# Designing a minibinder against Immunity protein 8

The target is Immunity protein 8 from Paenibacillaceae, or possibly one domain of it.

Target sequence: MLIHKKEDYILIKPSLKFLGVAFPPDSDDDFWVVLSAEIGEEGSKGVDVFYFNLTTPKRLMYVLQNQKAVFKRGLIIVDKYDYETAKKIIQDIILECKGETWHEVRSNIMKYCMSEYGD

Starting binder sequence: MSKFENIDDKKLKNLMKKVYKRALDIGPEGIEYLIADLAIAHFRLMRAKKAGEDGKEEEKKLKKLKKAVKKNLKDKELVDLFNELEEFIDSQ

Predicted complex (target, then binder):
Amino acid sequence: MLIHKKEDYILIKPSLKFLGVAFPPDSDDDFWVVLSAEIGEEGSKGVDVFYFNLTTPKRLMYVLQNQKAVFKRGLIIVDKYDYETAKKIIQDIILECKGETWHEVRSNIMKYCMSEYGD
Amino acid sequence: MSKFENIDDKKLKNLMKKVYKRALDIGPEGIEYLIADLAIAHFRLMRAKKAGEDGKEEEKKLKKLKKAVKKNLKDKELVDLFNELEEFIDSQ
């Protein structure tokens, strides 16, 4: 077993294997897109799928004209669309989601977003 | 490789975009995630086939996602859009 740090000795590290954006926005500052994140154990092939929502203040104001409130898990608000920025944000979030088992890691990630299995 | 592939890919992409935007606007909650994954799985399958690969995992995922979407459709416009999308995919 490779040991790098004290906190990593017994902990599984999540790694973002793929971030999918089926429908990149036409506008940098007015959009709402789903991000499909394939996250698995660092050094392993298997992944689970997690969903984030990426939007902008301009789009939120439009949505609020038709709804009293916005409640959405995995909501990330940015000033403009940038795929690499979104990817980095998600990578940083999941770095905080280490655990002793994949189940624990998955549970920690689900505090931020929806899972494909996370009813 | 083919001019007509680009045209068909464009039409498919636009149709998937319409389905996605309608699902995002009206729901039910969570259907937009299924449609996003369906689009991703289809594009992965197309890339696998162009590369001469079998795309078996992508086909399996796509079939599962289509079934899941159909079980959750309630809105008439969304049903009509998804049926149009499915017909276009099946014709390729």

Every structure and outcome here comes from a model's predictions, and none from an assay.

1. The starting binder is the first working design, and the first mutant puts alanine in place of its Leu24, a helix 1 residue with no consistent target contact. By the model, the mutant is less likely to bind. It has no reliable placement on the target, and the contacts do not explain why. Leucine stays.

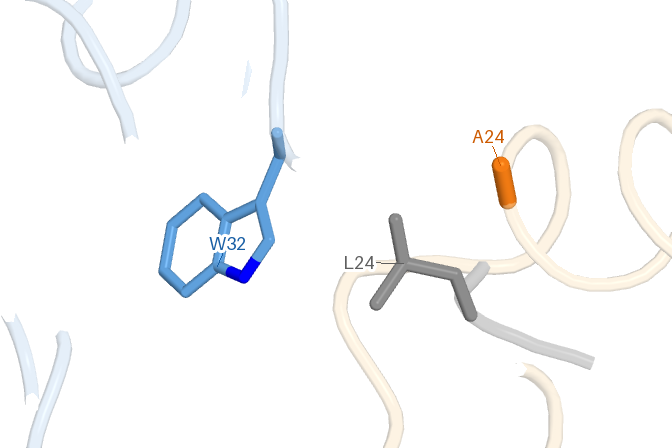
Alanine in place of binder Leu24 near target Trp32, with the old side chain gray, the new one orange and the target blue. In every panel, a dashed line is a polar contact in that particular model; only those that persist from model to model count as bonds in the text.

2. Helix 2 takes phenylalanine in place of Tyr33 and tyrosine in place of Phe43. Tyr33 rests against the target's Val34, Tyr51 and Met114 and hydrogen-bonds to its Asn53, while Phe43 only grazes target Ala22. Binding is predicted to be less likely, and neither swap is kept. The modelled complex is uncertain. Losing the hydroxyl that bonds to Asn53 may matter, but either swap could be responsible.

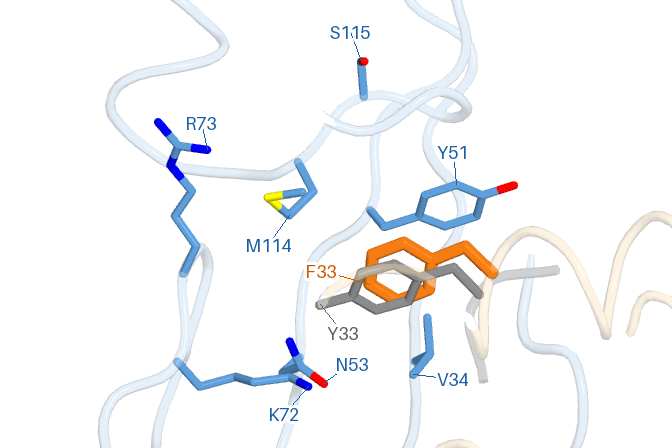
Phenylalanine in place of binder Tyr33, among target residues including Val34, Tyr51, Asn53 and Met114.

3. This mutant has methionine in place of Tyr20, valine in place of Leu24 and asparagine in place of Arg44. On helix 1, Tyr20 lies against target Phe23 and Val34 and hydrogen-bonds to the Val34 backbone, while Leu24 has no regular partner. On helix 2, Arg44 leans on target Phe18 and forms a salt bridge with target Glu38. The model finds the mutant less likely to bind, so it is dropped. No dependable arrangement emerges, possibly because methionine lacks the hydroxyl and asparagine lacks the charge and reach for those polar contacts.

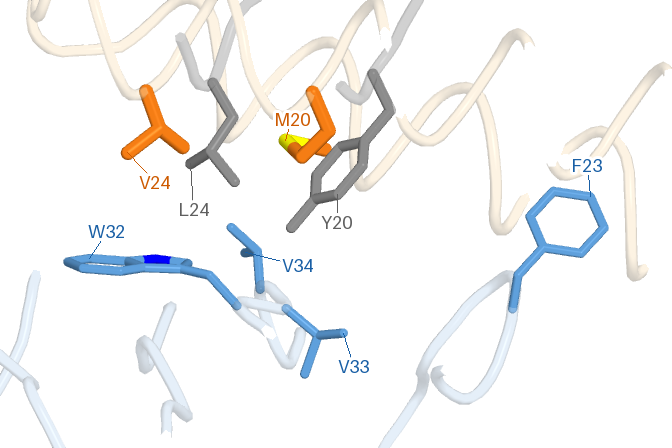
Methionine and valine in place of binder Tyr20 and Leu24, with target Phe23, Trp32, Val33 and Val34.

4. Leucine goes in place of Met16, which meets target Phe23 from helix 1. The mutant is about as likely to bind, by the model, and methionine stays. Leucine touches the same ring, suggesting that either medium-sized hydrophobic side chain serves here.

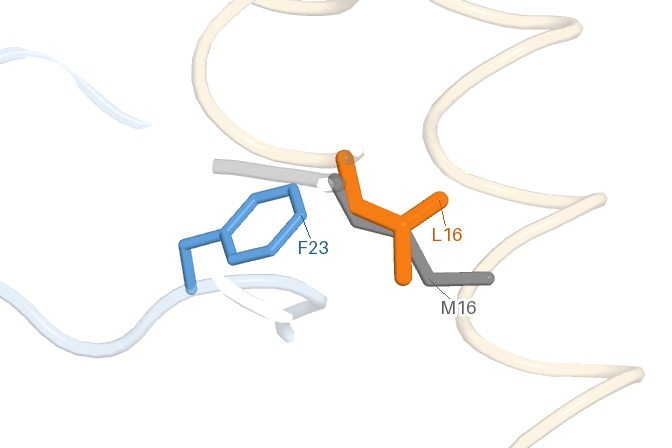
Leucine in place of binder Met16, beside target Phe23.

5. Next comes phenylalanine in place of Ile40, a helix 2 residue lying over target Gly20 and Ala22. The predicted chance of binding hardly moves, and isoleucine is retained. The ring also reaches target Val21 and Ser36, and the binder shifts. Among other changes, binder Phe43 replaces Arg44 against target Phe18, and binder Arg44 replaces Asp37 in bonding to target Ser36. The gains and losses may cancel.

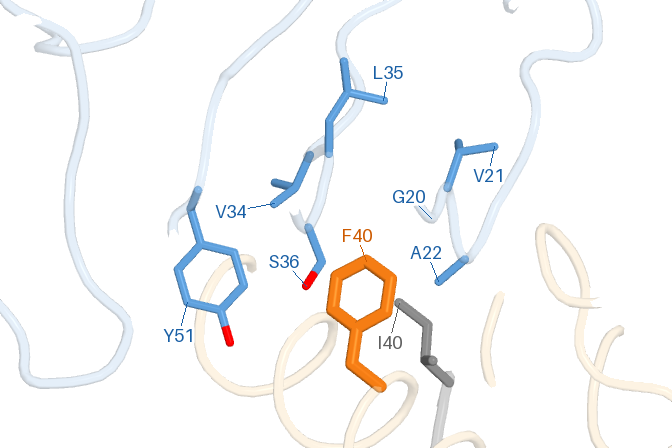
Phenylalanine in place of binder Ile40, with target residues including Gly20, Val21, Ala22 and Ser36.

6. Helix 2 receives aspartate in place of Glu29, lysine in place of Ala36 and leucine in place of Phe43. Glu29 has no lasting contact, Ala36 sits against target Val34, and Phe43 brushes target Ala22. This combination is less likely to bind, by the model, and is set aside. Its position on the target is unresolved. A long, charged lysine may fit poorly against Val34, although that swap is not tested alone.

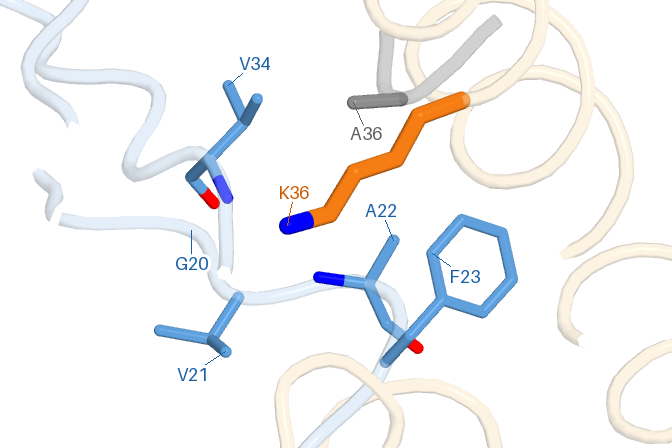
Lysine in place of binder Ala36, overlaid on the earlier design's pose, with target Gly20 to Phe23 and Val34.

7. The swaps are glutamate in place of Lys3 in a loop, glutamine in place of Leu24 and threonine in place of Ala36. Of the old residues, only Ala36 has a consistent contact, with target Val34. The model rates this mutant far more likely to bind, and it becomes the working design. Thr36 meets target Val21 as well as Val34, while Glu3 and Gln24 graze target Phe18 and Trp32, respectively. Binder Glu29 gains a salt bridge with target Lys72, and binder Ala39 replaces Ile40 against target Ala22. A snugger fit and the new charge pair could both help, but no single swap can be credited.

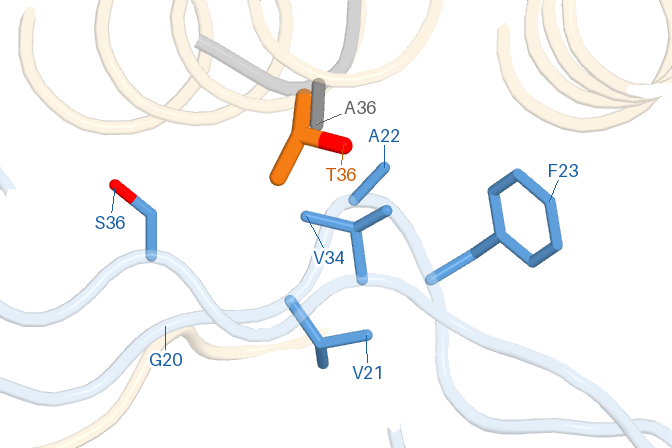
Threonine in place of binder Ala36, with target Gly20 to Phe23, Val34 and Ser36.

8. Tyrosine in place of Lys17 is paired with glutamine in place of Glu32. From helix 1, Lys17 lies along target Phe23 and forms a salt bridge with target Asp26; from helix 2, Glu32 forms one with target Lys72. Binding becomes far less likely in the prediction, and both swaps are discarded. The model cannot seat this mutant with confidence. Both swaps remove a paired charge, a plausible cause, though their shares are unknown.

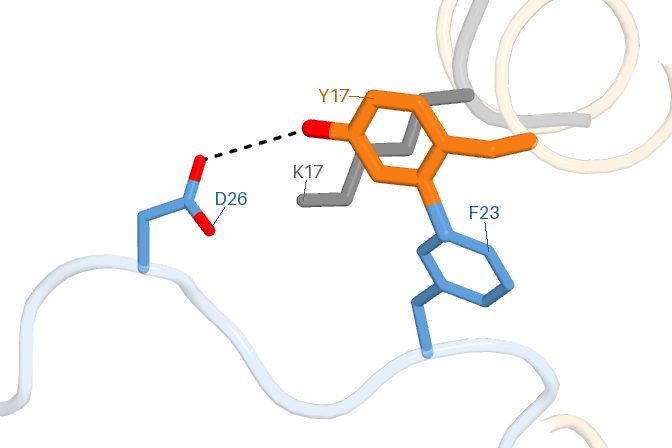
Tyrosine in place of binder Lys17, with target Phe23 and Asp26.

9. Aspartate in place of Pro28 is paired with alanine in place of Glu32. Pro28 is a loop residue without a regular target partner, and Glu32 pairs with target Lys72. By the model, the mutant is more likely to bind, and it is the new working design. Neither new residue holds a target contact, and binder Thr36 loses touch with target Val21. Binder Asp37 is no longer close to the like charge of target Glu116, so reduced repulsion may contribute. The salt bridge from position 32 appears dispensable.

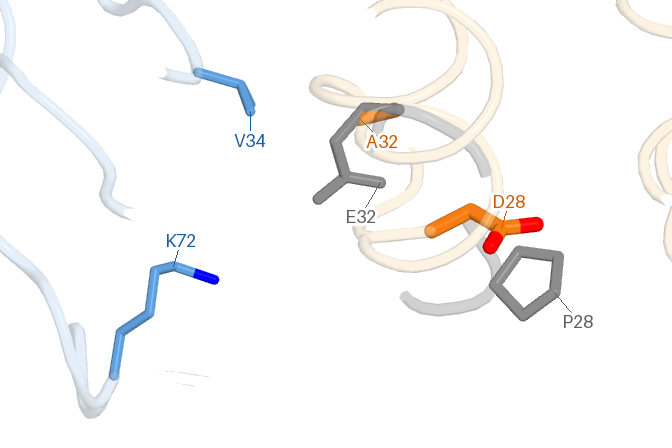
Alanine and aspartate in place of binder Glu32 and Pro28, with target Val34 and Lys72.

10. Glycine goes in place of Glu29, which pairs with target Lys72 from the start of helix 2. The mutant is predicted to be far less likely to bind, so glutamate stays. No trustworthy complex results. The swap removes the remaining salt bridge to Lys72, and flexible glycine may also loosen the helix.

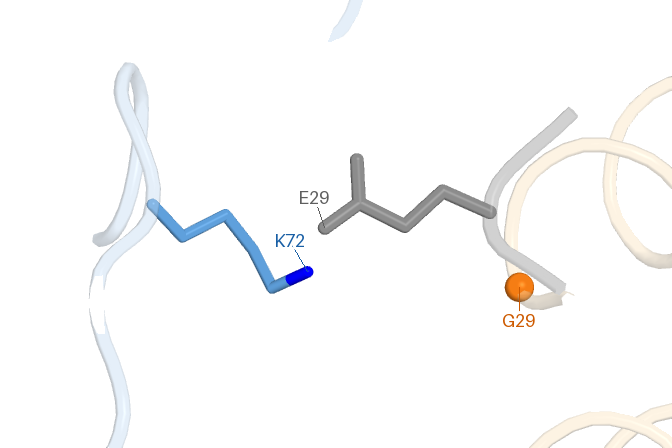
Glycine in place of binder Glu29, overlaid on the earlier design's pose, with target Lys72.

11. This mutant has methionine in place of Tyr33, which touches the target's Val34, Tyr51 and Met114 and hydrogen-bonds to its Asn53. The model sees binding as about equally likely, and tyrosine remains. Methionine keeps the Tyr51 and Met114 contacts, while binder Lys13 comes off target Phe23. The hydrogen bond thus seems optional in this design, which weakens the hydroxyl explanation for mutant 2.

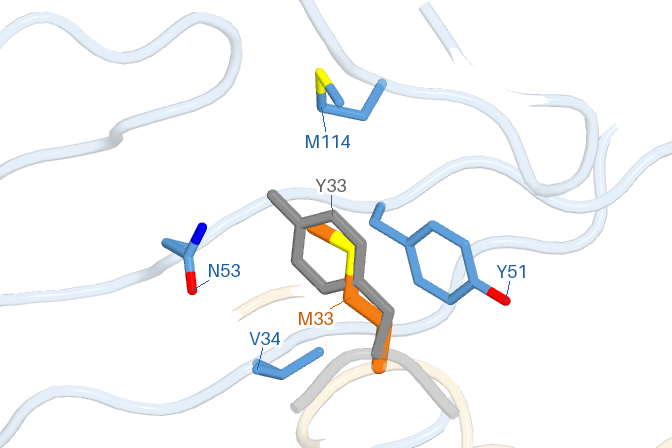
Methionine in place of binder Tyr33, with target Val34, Tyr51, Asn53 and Met114.

12. The binder takes glutamine in place of Asp37, lysine in place of Arg44 and isoleucine in place of Lys64. Asp37, on helix 2, hydrogen-bonds to target Ser36 and Tyr51 and rests against the latter. Arg44 engages target Phe18 and Glu38, and Lys64 on helix 3 has no stable contact. Far less likely to bind by the model, this mutant is dropped. Its placement is unreliable. The swaps at 37 and 44 look mild, but they alter charge or geometry and may upset closely matched polar contacts.

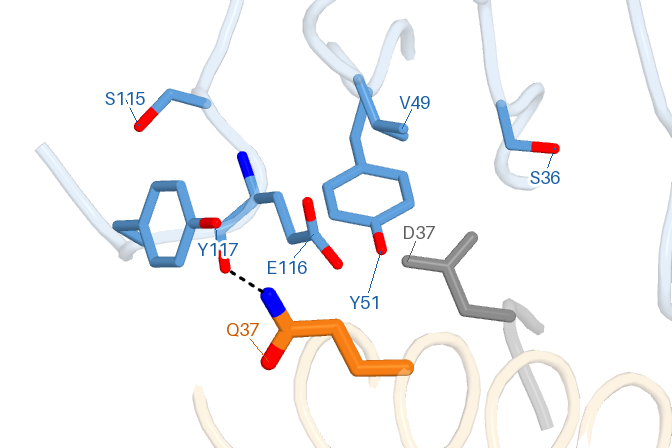
Glutamine in place of binder Asp37, with target residues including Ser36, Tyr51 and Glu116.

13. Tyrosine is tried in place of Thr36, which sits against target Val34. The prediction makes binding far less likely, and threonine stays. The model finds no convincing fit. Since alanine and threonine are accommodated here, whereas the lysine and tyrosine mutants both fall back, the space probably admits only a small side chain.

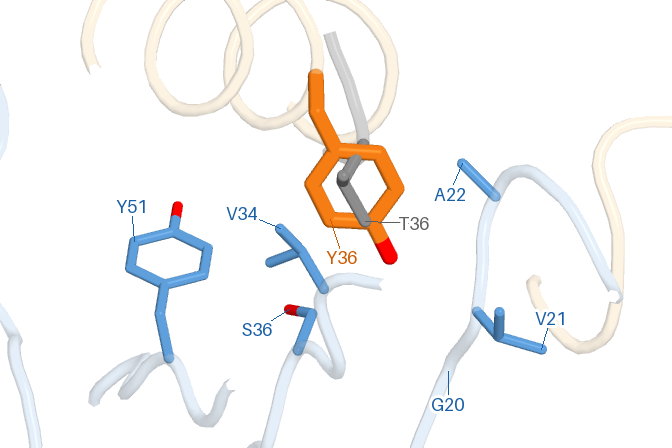
Tyrosine in place of binder Thr36, with target residues including Val21, Val34 and Tyr51.

14. Aspartate goes in place of Glu3, a loop residue with no persistent target contact in the working design. The modelled likelihood of binding is essentially unchanged, so glutamate is kept. Asp3 rests on target Phe18 and binder Phe4 reaches target Tyr83, but these contacts near the chain's end seem to add little.

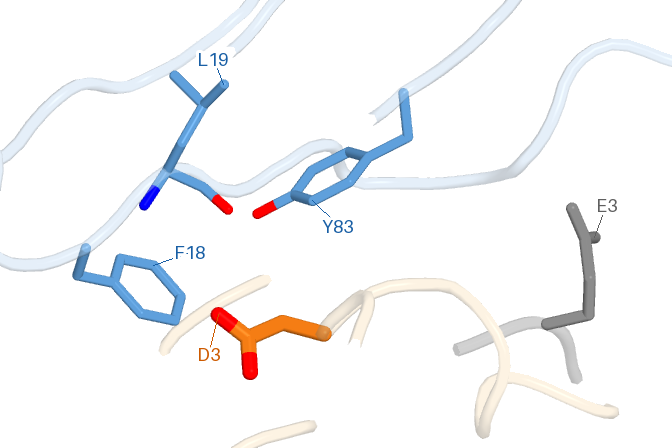
Aspartate in place of binder Glu3, with the old binder overlaid on the new pose, near target Phe18, Leu19 and Tyr83.

15. Helix 1 takes tyrosine in place of Lys13, which lies against target Phe23. The mutant is more likely to bind, by the model, and becomes the working design. Tyr13 keeps that contact, and binder Ala39 now meets Phe23 too. An aromatic ring probably covers this hydrophobic loop residue better than a flexible, charged lysine does.

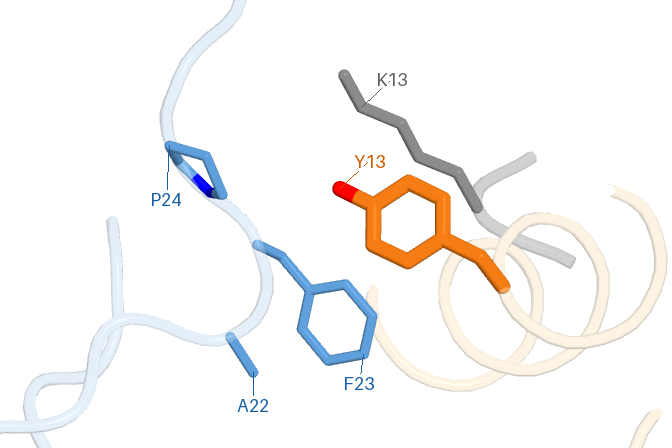
Tyrosine in place of binder Lys13, with target Ala22, Phe23 and Pro24.

16. This mutant combines glycine in place of Tyr13, isoleucine in place of Gln24 and tyrosine in place of Ile40. In the working design, Tyr13 covers target Phe23, Gln24 hydrogen-bonds to the backbone of target Trp32, and Ile40 touches target Phe18 and Gly20. The model judges binding far less likely, and no swap is kept. Gly13 scarcely reaches Phe23, and Ile24 touches Trp32 without the bond. Tyr40 adds hydrogen bonds to the target backbone at Val21 and Ala22, and binder Tyr20 adds one at Trp32. However, binder Thr36, Asp37 and Arg44 lose target Val34, Ser36 and Phe18, respectively. The losses apparently outweigh the new bonds.

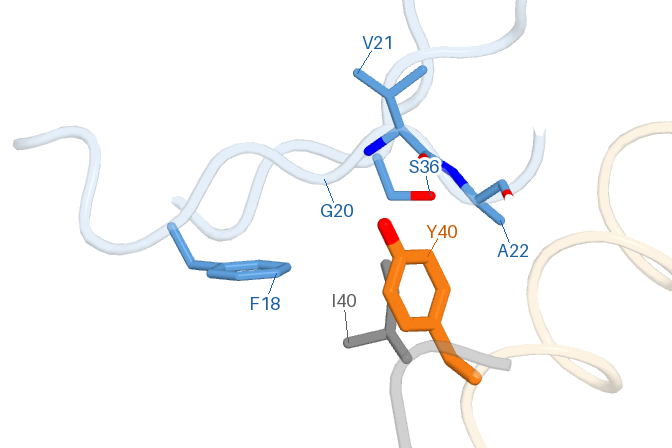
Tyrosine in place of binder Ile40, with target Phe18, Gly20, Val21, Ala22 and Ser36.

17. The swaps are glutamine in place of Tyr33, tyrosine in place of Arg44 and tyrosine in place of Lys61. Tyr33 contacts target Val34, Tyr51 and Asn53, Arg44 engages target Phe18 and Glu38, and Lys61 on helix 3 skims target Glu38 and Val49. By the model, the mutant is far less likely to bind, and the working design stands. The binder shifts: Gln33 meets target Trp32 and Lys72, Tyr44 meets target Glu38 and Val49, and Tyr61 meets target Glu116 and Tyr117. Helix 1 gains new bonds but loses the contact of Met16 with target Phe23, the Lys17 salt bridge and the Tyr20 hydrogen bond. Displacing these anchors may explain the decline.

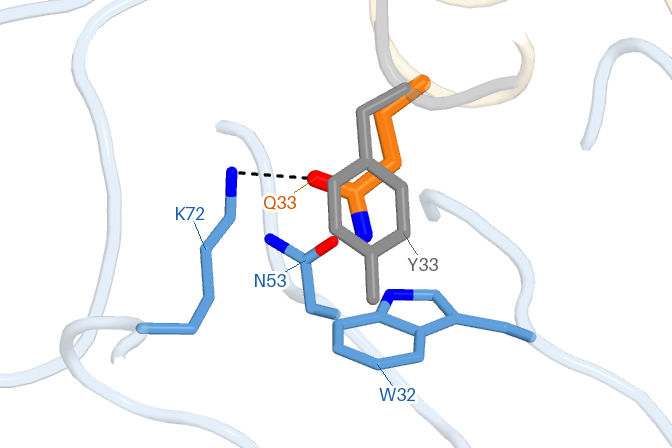
Glutamine in place of binder Tyr33, with the old binder overlaid on the new pose, near target Trp32, Asn53 and Lys72.

The best design overall is mutant 15, which carries Glu3, Tyr13, Gln24, Asp28, Ala32 and Thr36. Its interface is confidently modelled, and it is predicted to be far more likely to bind than the starting binder.

Final sequence: MSEFENIDDKKLYNLMKKVYKRAQDIGDEGIAYLITDLAIAHFRLMRAKKAGEDGKEEEKKLKKLKKAVKKNLKDKELVDLFNELEEFIDSQ

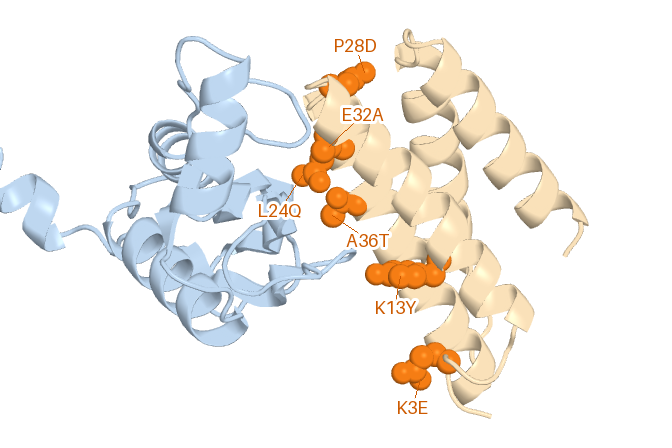
The final complex, with the target pale blue, the binder pale orange and side chains that differ from the start as orange spheres.

The predictions favor a binder that surrounds target Phe23 with nonpolar surface: tyrosine at binder position 13, methionine or leucine at 16, and Lys17, Tyr20 and Ala39. Along the target's strands, they favor tyrosine or methionine at binder position 33, a small residue such as threonine at 36, and isoleucine or phenylalanine at 40.

The favored design also pairs binder Lys17, Glu29 and Arg44 with target Asp26, Lys72 and Glu38, respectively. Binder Tyr20 and Gln24 hydrogen-bond to the target backbone, and binder Asp37 to target Ser36 and Tyr51. Of these polar residues, only Glu29 is replaced on its own, so the case for the others is less direct. The predictions argue against bulk at binder position 36, glycine at 29, alanine at 24, and combinations that gain contacts by pulling the established anchors off the target.